A nanobody on the PilN domain protein of Thermoclostridium stercorarium: what each side chain does at the interface

The target is a PilN domain-containing protein from the bacterium Thermoclostridium stercorarium, and the sequence shown may be one domain of it. PilN proteins are known as parts of the machinery that builds type IV pili.

Target sequence: MKKKLSDEKYNEVRAVKAQLASITGKVSSKKAIINAIETQNVPASQILLTVQNALPSGCFLNSVNYNGKSVTIKGIAESSFIAVDYMANLGRLKIFDTVNYSLSIEESQSDVEFTLNYTLKSQGGAN

The site combines a helix and the edge of a sheet. The helix offers S80, F81, I82, V84, D85, M87, A88 and R92; strands add Y101 and L103, and loops add I105 and E107. It is thus largely greasy, with an acid (D85) and a base (R92) on the helix.

The binder is a nanobody, numbered here sequentially along its chain.

Starting nanobody: EVQLVESGGGLVQAGGSLRLSCVASGITIEDHMMAWYRQPPGNERDWVATIYEEVIVYADSVKGRFTVSRDNAKNTLYLQMNSLEPEDTATYYCWDRKYNIWGQGTLVTVSS

Co-folded model of the target and the binder:
Amino acid sequence: MKKKLSDEKYNEVRAVKAQLASITGKVSSKKAIINAIETQNVPASQILLTVQNALPSGCFLNSVNYNGKSVTIKGIAESSFIAVDYMANLGRLKIFDTVNYSLSIEESQSDVEFTLNYTLKSQGGAN
Amino acid sequence: EVQLVESGGGLVQAGGSLRLSCVASGITIEDHMMAWYRQPPGNERDWVATIYEEVIVYADSVKGRFTVSRDNAKNTLYLQMNSLEPEDTATYYCWDRKYNIWGQGTLVTVSS
């Protein structure tokens, strides 16, 4: 009976399990924010969790401001492409309307500063 | 053979419009992060706009005048350029991030 995986196969199983746990957490968080919008009860902690879970590698938040409708996200990305990846992740949530954005992607800066301004989408009908 | 081929450049008077096309062959560009760049004569290549999924971002100098779109059925990226100014004179390139490939460029000349 082969009772031990090789170190390589064991590490592969661990990596797959970690990836699966991360994906499951992100799906649960998305369902929670959608449900909060549908019930018109969106606490600041849910907004923060939602925007944090969308961060790609190399993208960092400086601040999140939320007033019950409007969300302003400020942060730094290690490249313009990472900042766009983050914006795409937020767009896939389908809970935001973009008001405007600012990306500081000029000159010899190694990092990109961003400011993203959103409003939560109206769910309509549910009321 | 993987290629991006830009077209639609030409001579236009200030205030005019042009639509550039970037046709991909040998690859499918659906949902790729792609960008438009431009290189003014004698200058470095400048970023113009990037598209990825539903996200489209523009350089400040072109916001409100230029529009990017993509037709996945035609495997083509577009740049609609309105209210052209002489400063928009450049060779325009499309770029696909996934394969890190550039087109050959198409020249746009805006006369006053």

In the starting design, CDR1 places M33 against the target's F81 and V84. In CDR2, T50, Y52, V55 and V57 cover the target's helix, V57 also reaches its Y101 and L103, and E53 and E54 form salt bridges with its R92 and K94. The backbone of Y58 hydrogen-bonds to the target's Y101. In CDR3, W95 and R97 meet the target's F81, and R97 pairs with its D85. Framework residues W47 and K63 touch the target's I105 and Y101.

The structures and the effects on binding are all computed: plausible estimates from a prediction model, with nothing measured in a laboratory. Each variant is compared with the reference, the best design so far, and replaces it only if it ranks higher.

Problem: The reference is the starting design. The edit is W to F at position 95, in CDR3. What does a smaller aromatic ring do here?

Solution: The edit is predicted to improve binding, and the variant becomes the reference. F95 still packs against the target's F81, as W95 does, while the neighboring R97 loses its salt bridge with the target's D85. A likely reading is that a phenyl ring is aromatic enough for this spot without the bulk of tryptophan, though the contacts alone don't show why it does better.

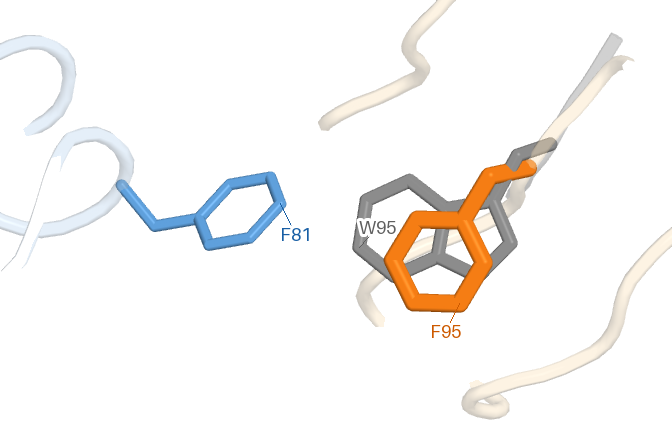
W to F at position 95, shown with the target's F81; the old side chain is gray, the new one orange and the target blue. The close-ups each come from a single predicted structure, whose polar contacts are dashed; the text counts only contacts that most of the models share.

Problem: Two CDR2 edits come together: V to T at position 55 and I to W at position 56. Does the loop gain from them?

Solution: Predicted binding is weaker, and the reference stays. V55 lies snugly against the target's V84, M87 and A88, whereas T55 only grazes them. W56 makes no more of the target's Y101 than I56 does, which is very little. The polar hydroxyl of threonine probably suits this greasy patch less well, but the pair doesn't show which edit costs more.

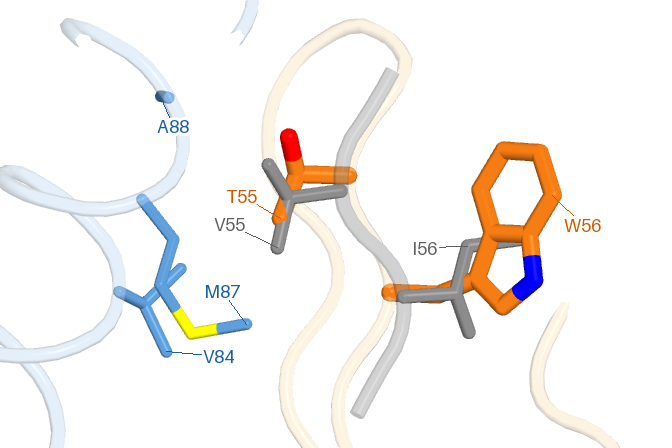
V to T at position 55, in the variant that also has I to W at position 56, with the target's V84, M87 and A88.

Problem: Now V to M at position 55 in CDR2 is joined by F to S at position 95 in CDR3. One edit lengthens a greasy side chain and the other removes an aromatic one. What follows?

Solution: The variant ranks far lower, and the reference is kept. M55 holds the same three target residues as V55, but S95 has no lasting contact with the target, so the packing of F95 against the target's F81 is gone. That loss of an aromatic partner may explain much of the drop, although the two edits aren't separated.

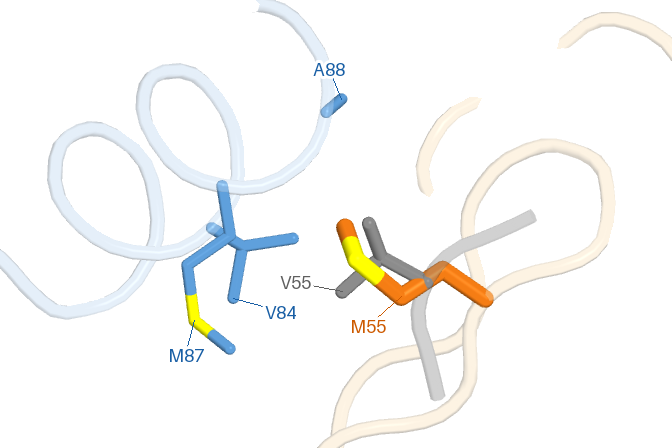
V to M at position 55, with the target's V84, M87 and A88.

Problem: The edit is E to Y at position 53, in CDR2. Can an aromatic side chain stand in for an acid?

Solution: This edit is expected to hurt binding badly, so the reference doesn't change. E53 forms a salt bridge with the target's R92; Y53 has only glancing contact with that arginine. The variant seems to give up a charge pair without gaining real packing in return.

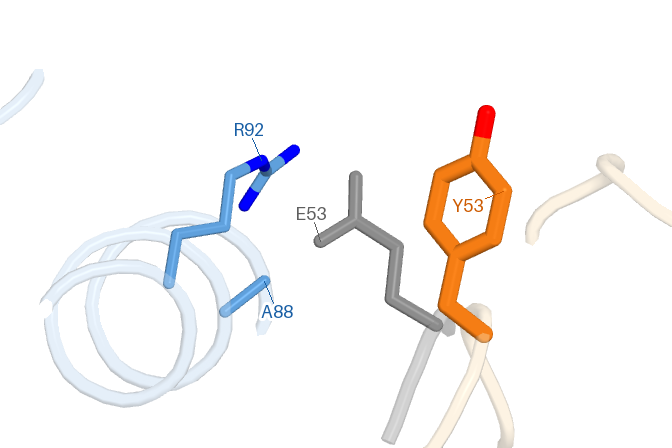
E to Y at position 53, with the target's A88 and R92.

Problem: The edit is R to F at position 97, in CDR3. Would another aromatic ring help near the target's F81?

Solution: Predicted binding is greatly reduced, and the reference stands. In the reference, R97 packs against the target's F81. For the variant, the model can't settle on a placement, so there are no trustworthy contacts for F97 and the cause stays open.

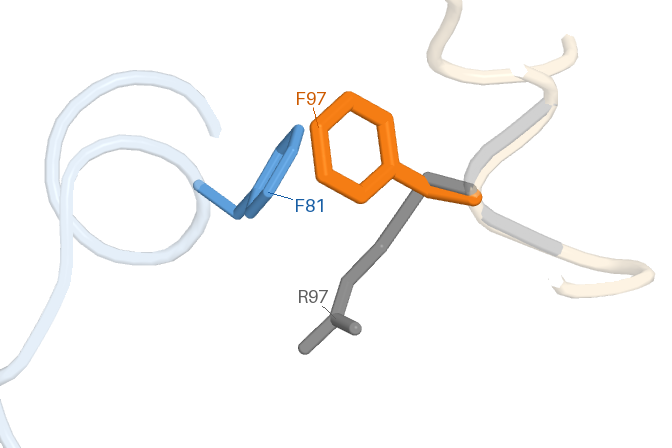
R to F at position 97, laid onto the earlier design's pose, with the target's F81.

Problem: Two edits are made together: M to Q at position 33 in CDR1 and I to R at position 56 in CDR2. What does added polarity do at these positions?

Solution: Predicted binding is stronger, and this variant becomes the reference. M33 offers only packing, against the target's F81, V84 and D85. Q33 still packs on F81 and V84, and its side chain adds hydrogen bonds to the backbone of F81 and to D85. R56, like I56, hardly meets the target's Y101, while R97 regains its salt bridge with the target's D85. The new hydrogen bonds make Q33 the likelier source of the gain, but the edits aren't tested apart.

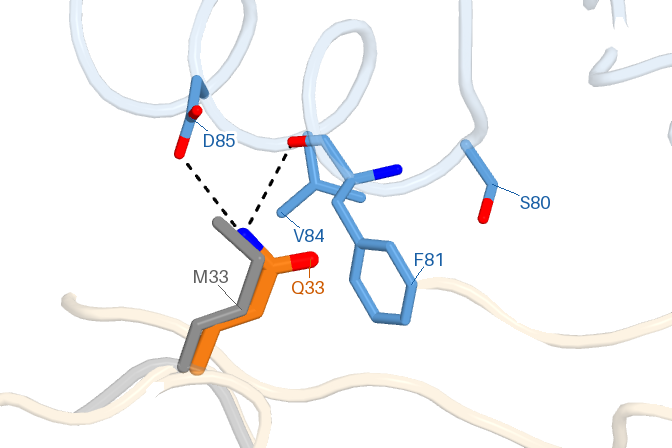
M to Q at position 33, with the target's S80, F81, V84 and D85.

Problem: The edit is V to M at position 57, in CDR2. Does a longer greasy side chain cover more?

Solution: The variant ranks far lower, and the reference holds. M57 packs against the same target residues as V57: M87, Y101 and L103. The backbone of R56 even gains a hydrogen bond to the target's Y101. The listed contacts therefore don't explain the fall; the space may simply suit the compact valine better.

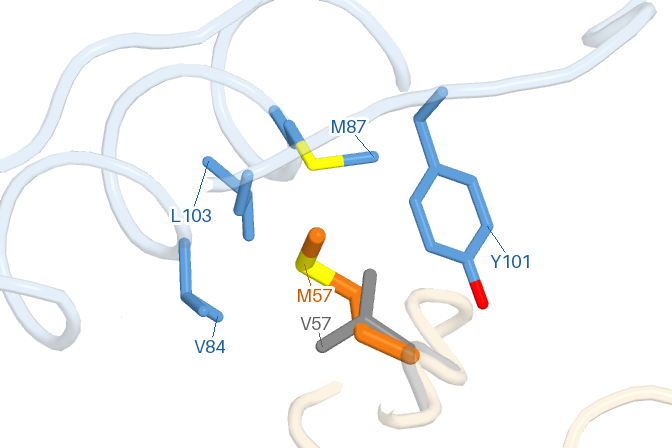
V to M at position 57, with the target's V84, M87, Y101 and L103.

Problem: The edit is T to Q at position 50, in CDR2. What can a longer polar side chain find here?

Solution: The edit is predicted to improve binding, and the variant is the new reference. T50 touches only the target's V84. Q50 packs against S80, F81 and V84, and its side chain hydrogen-bonds to both the backbone and the side chain of S80. The binder's A35 also comes to rest on the target's F81. The extra length and polarity of glutamine plausibly account for the gain, since this is the only edit.

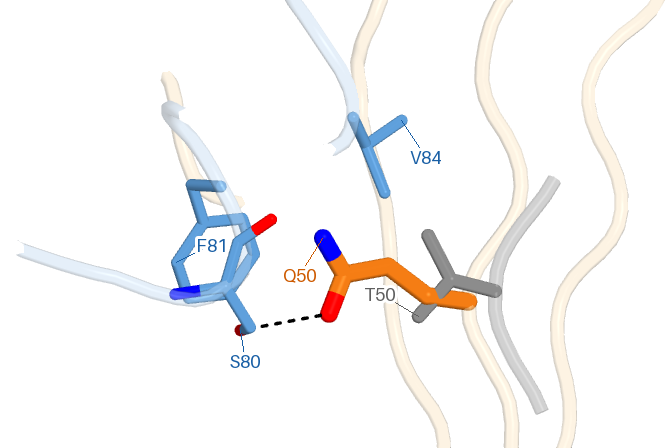
T to Q at position 50, with the target's S80, F81 and V84.

Problem: The edit is Y to N at position 52, in CDR2. Can a small polar side chain replace the ring?

Solution: This edit is expected to impair binding, and the reference remains. Y52 packs against the target's V84 and A88, but N52 only brushes them and D85. Nearby, E54 picks up contacts with the target's A88, G91 and R92, while V55 loses V84 and V57 loses L103. Asparagine is probably too small and too polar to cover this greasy stretch of helix.

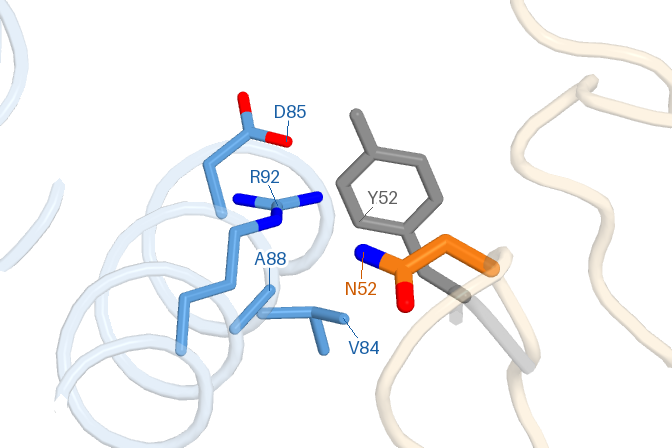
Y to N at position 52, with the target's V84, D85, A88 and R92.

Problem: The edit is E to D at position 53, in CDR2. Does one carbon less matter?

Solution: Predicted binding is about unchanged, and the reference stays. D53 keeps the salt bridge with the target's R92. The negative charge is the same in both, which fits the flat result.

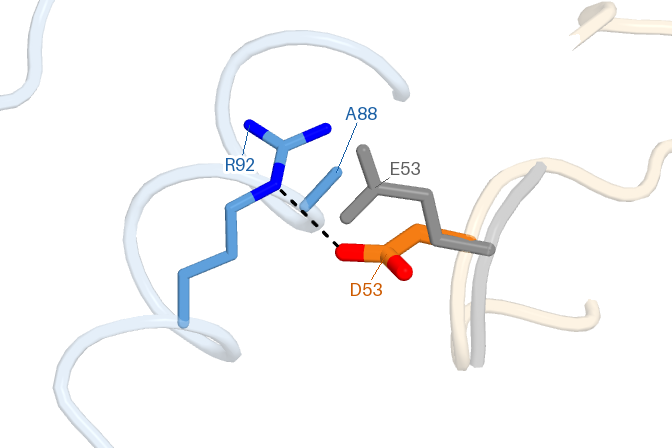
E to D at position 53, with the target's A88 and R92.

Problem: The edit is V to W at position 57, in CDR2. What happens with a much larger ring?

Solution: Predicted binding is far weaker, and the reference is retained. W57 touches the target's S80, L103 and I105, but loses M87 and Y101. Around it, W47 leaves the target's I105, and the hydrogen bonds to Y101 from the Y58 backbone and the K63 side chain disappear. Tryptophan is probably too big here and disturbs its neighbors.

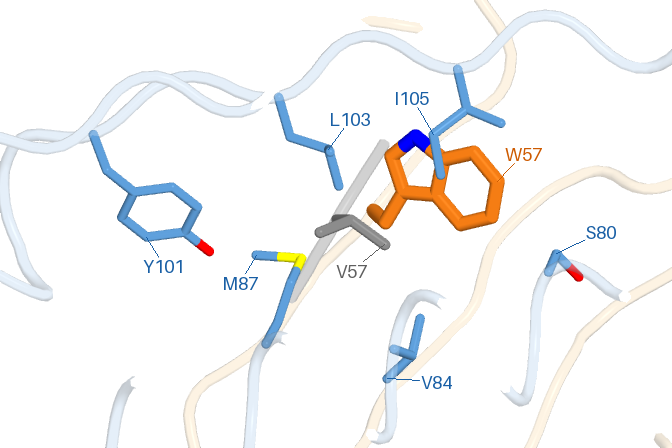
V to W at position 57, with the target's S80, V84, M87, Y101, L103 and I105.

Problem: Two neighboring CDR2 edits are combined: V to H at position 57 and Y to Q at position 58. Can polar side chains serve here?

Solution: The pair is predicted to impair binding severely, so the reference is unchanged. H57 gains a hydrogen bond to the target's Y101 and keeps touching Y101 and L103, but loses M87. Q58 has no stable contact, so the backbone hydrogen bond of Y58 is lost, and K63 lets go of Y101 altogether. One new polar contact seems a poor trade for these losses, whichever edit causes them.

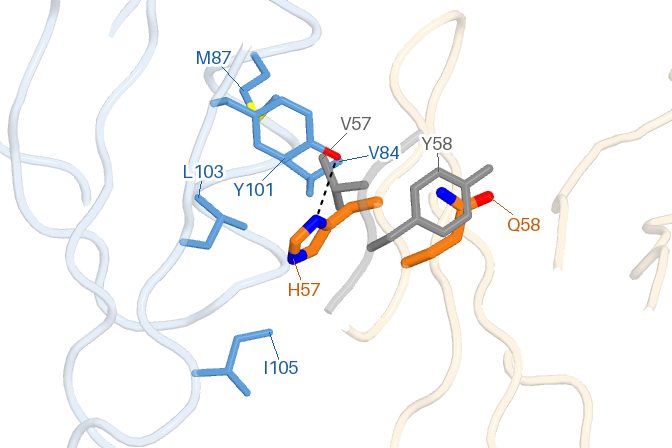
V to H at position 57 and Y to Q at position 58, with the target's V84, M87, Y101, L103 and I105.

Problem: Y to F at position 58 in CDR2 is paired with R to E at position 97 in CDR3, which reverses a charge. How much does that matter?

Solution: The variant ranks about level with the reference, which stays in place. F58 keeps the hydrogen bond to the target's Y101, as expected of a bond made by the backbone. E97 still packs against the target's F81 but can't pair with D85, another acid, and Q33 loses its hydrogen bond to D85. These contacts to D85 appear to carry little weight, unless one edit hides the cost of the other.

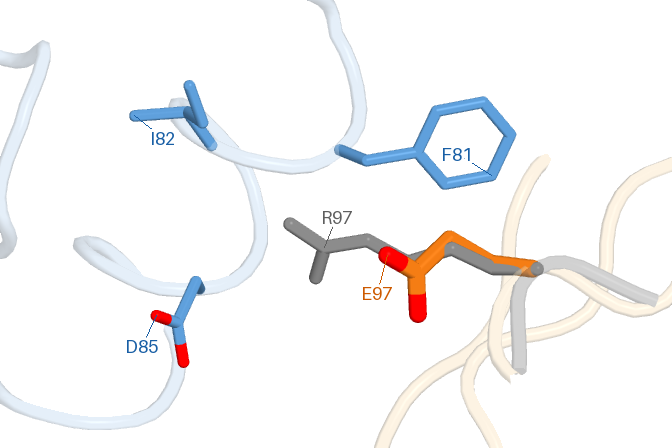
R to E at position 97, with the target's F81, I82 and D85.

Problem: The edit is R to N at position 97, in CDR3. Is the charge needed when this position changes alone?

Solution: Predicted binding is essentially the same, and the reference carries on. N97 rests on the target's F81 as R97 does, but the salt bridge with D85 goes, as does Q33's hydrogen bond to D85. Contact with F81 may be the part that counts.

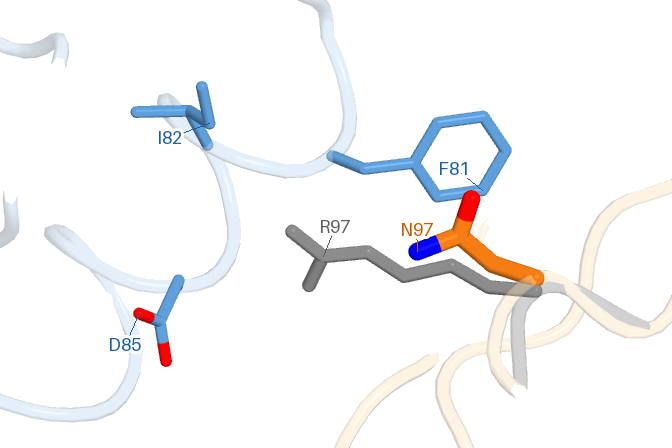
R to N at position 97, with the target's F81, I82 and D85.

Problem: The edit is Q to I at position 33, in CDR1. The target's helix is greasy here, so would a greasy side chain do as well?

Solution: Predicted binding is sharply reduced, and the reference stays. Q33 hydrogen-bonds to the backbone of the target's F81 and to D85, and isoleucine's side chain can form no hydrogen bonds. That loss may matter, but the model finds no reliable placement for this variant, so its contacts can't confirm it.

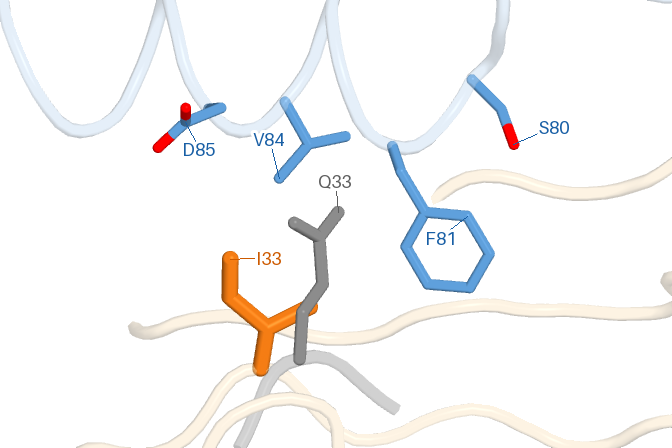
Q to I at position 33, with the target's S80, F81, V84 and D85.

Problem: The edit is E to W at position 53, in CDR2. Is the acid essential?

Solution: The variant is predicted to bind about as well as the reference, which is kept. W53 gives up the salt bridge with the target's R92 but packs against A88, G91 and R92, and E54 gains a salt bridge with the target's K94. Broad packing apparently makes up for the lost charge, which the Y53 seen earlier, with its slight contact, doesn't manage.

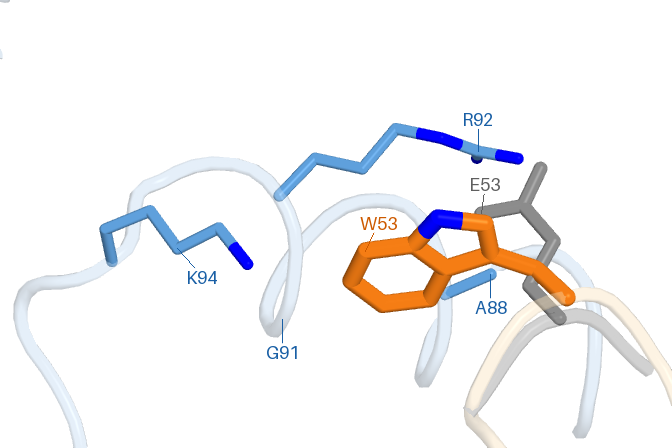
E to W at position 53, with the target's A88, G91, R92 and K94.

Problem: Y to F at position 52 and V to L at position 57 are made together, both in CDR2. Are these mild changes harmless?

Solution: The pair is expected to hurt binding greatly, and the reference doesn't move. F52 keeps the contacts of Y52 with the target's V84 and A88. L57 loses M87, and the hydrogen bonds to Y101 from Y58 and K63 vanish, although the R56 backbone gains one. The bulkier leucine is the more likely cause, but the pair can't prove it.

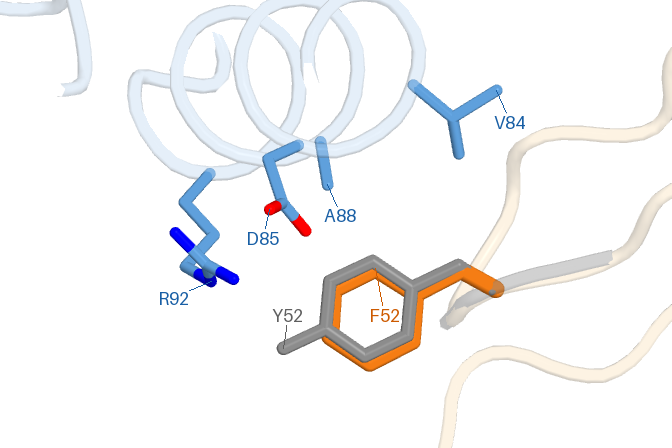
Y to F at position 52, with the target's V84, D85, A88 and R92.

Problem: The edit is R to K at position 97, in CDR3. Does keeping the charge but changing its carrier matter?

Solution: Predicted binding is much the same, and the reference stays. K97 packs against the target's F81, without the salt bridge to D85. As with N97, losing that bridge makes little difference.

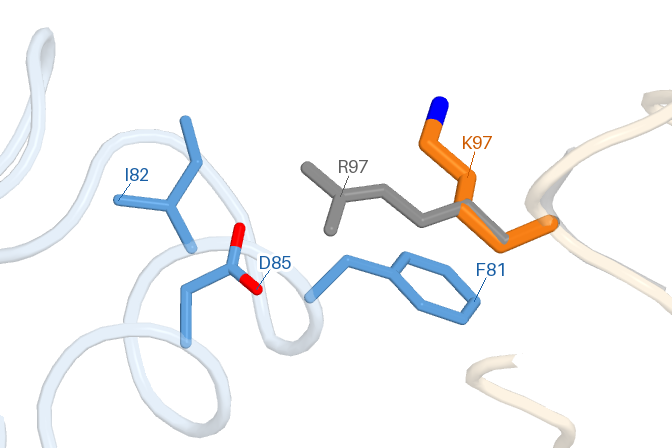
R to K at position 97, with the target's F81, I82 and D85.

Problem: Q to N at position 33 in CDR1 comes with Y to E at position 58 in CDR2. Is a shorter amide enough?

Solution: The variant ranks far lower, and the reference is kept. N33 holds the hydrogen bond to the target's D85 and the packing on F81, but loses the hydrogen bond to the F81 backbone and the contact with V84. E58 keeps its backbone hydrogen bond to Y101 and adds one from its side chain, while V57 loses L103. Asparagine may be too short, though E58 could share the blame.

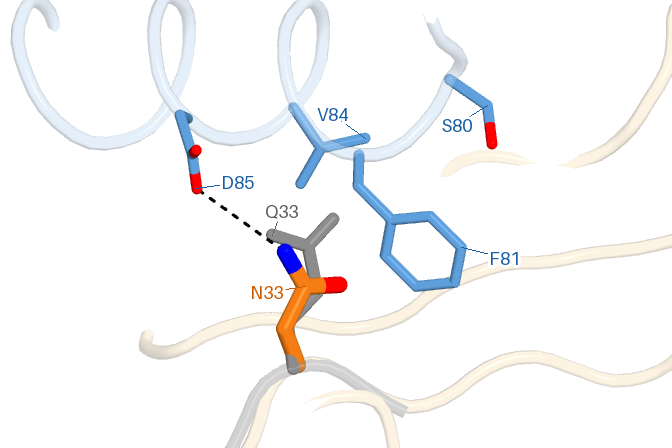
Q to N at position 33, with the target's S80, F81, V84 and D85.

The best design overall is therefore the one carrying W95F, M33Q, I56R and T50Q, and it is predicted to bind far better than the start.

Final nanobody: EVQLVESGGGLVQAGGSLRLSCVASGITIEDHQMAWYRQPPGNERDWVAQIYEEVRVYADSVKGRFTVSRDNAKNTLYLQMNSLEPEDTATYYCFDRKYNIWGQGTLVTVSS

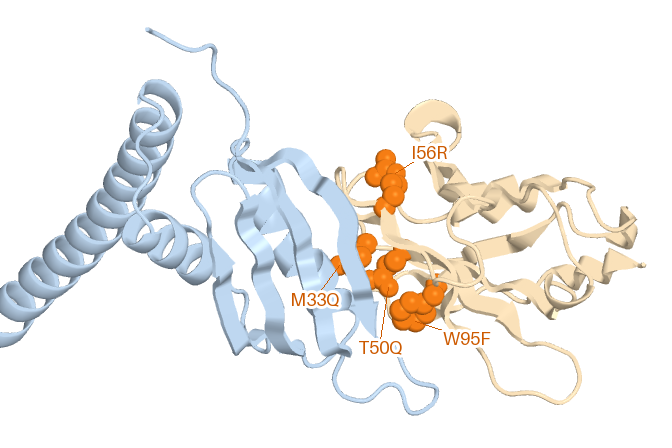
The whole final complex, with the target pale blue, the binder pale orange and the side chains that differ from the start as orange spheres.

Taken together, the predictions favor a binder that covers the greasy face of the target's helix and adds a few well-placed polar contacts. Position 50 gives the clearest polar lesson: glutamine, tested alone, beats threonine while bonding to S80. Position 33 also favors glutamine, which reaches the F81 backbone and D85. Isoleucine fails there, and asparagine does so alongside another edit.

Position 57 is the strictest. It favors valine, against M87, Y101 and L103; methionine and tryptophan each fail alone, and histidine and leucine fail within pairs. Position 52 favors a broad aromatic over asparagine, with phenylalanine unresolved. Position 55 seems to want a greasy side chain such as valine, but both of its tests are paired.

Position 95 favors phenylalanine over tryptophan, and serine fails in a pair. Position 53 needs either an acid facing R92 or packing as wide as tryptophan's; tyrosine provides neither. Position 97 is tolerant: arginine, lysine and asparagine rank alike, as does glutamate in a pair, but phenylalanine is best avoided. At position 58 the backbone bond to Y101 seems worth protecting, and the effect of arginine at position 56 is never isolated.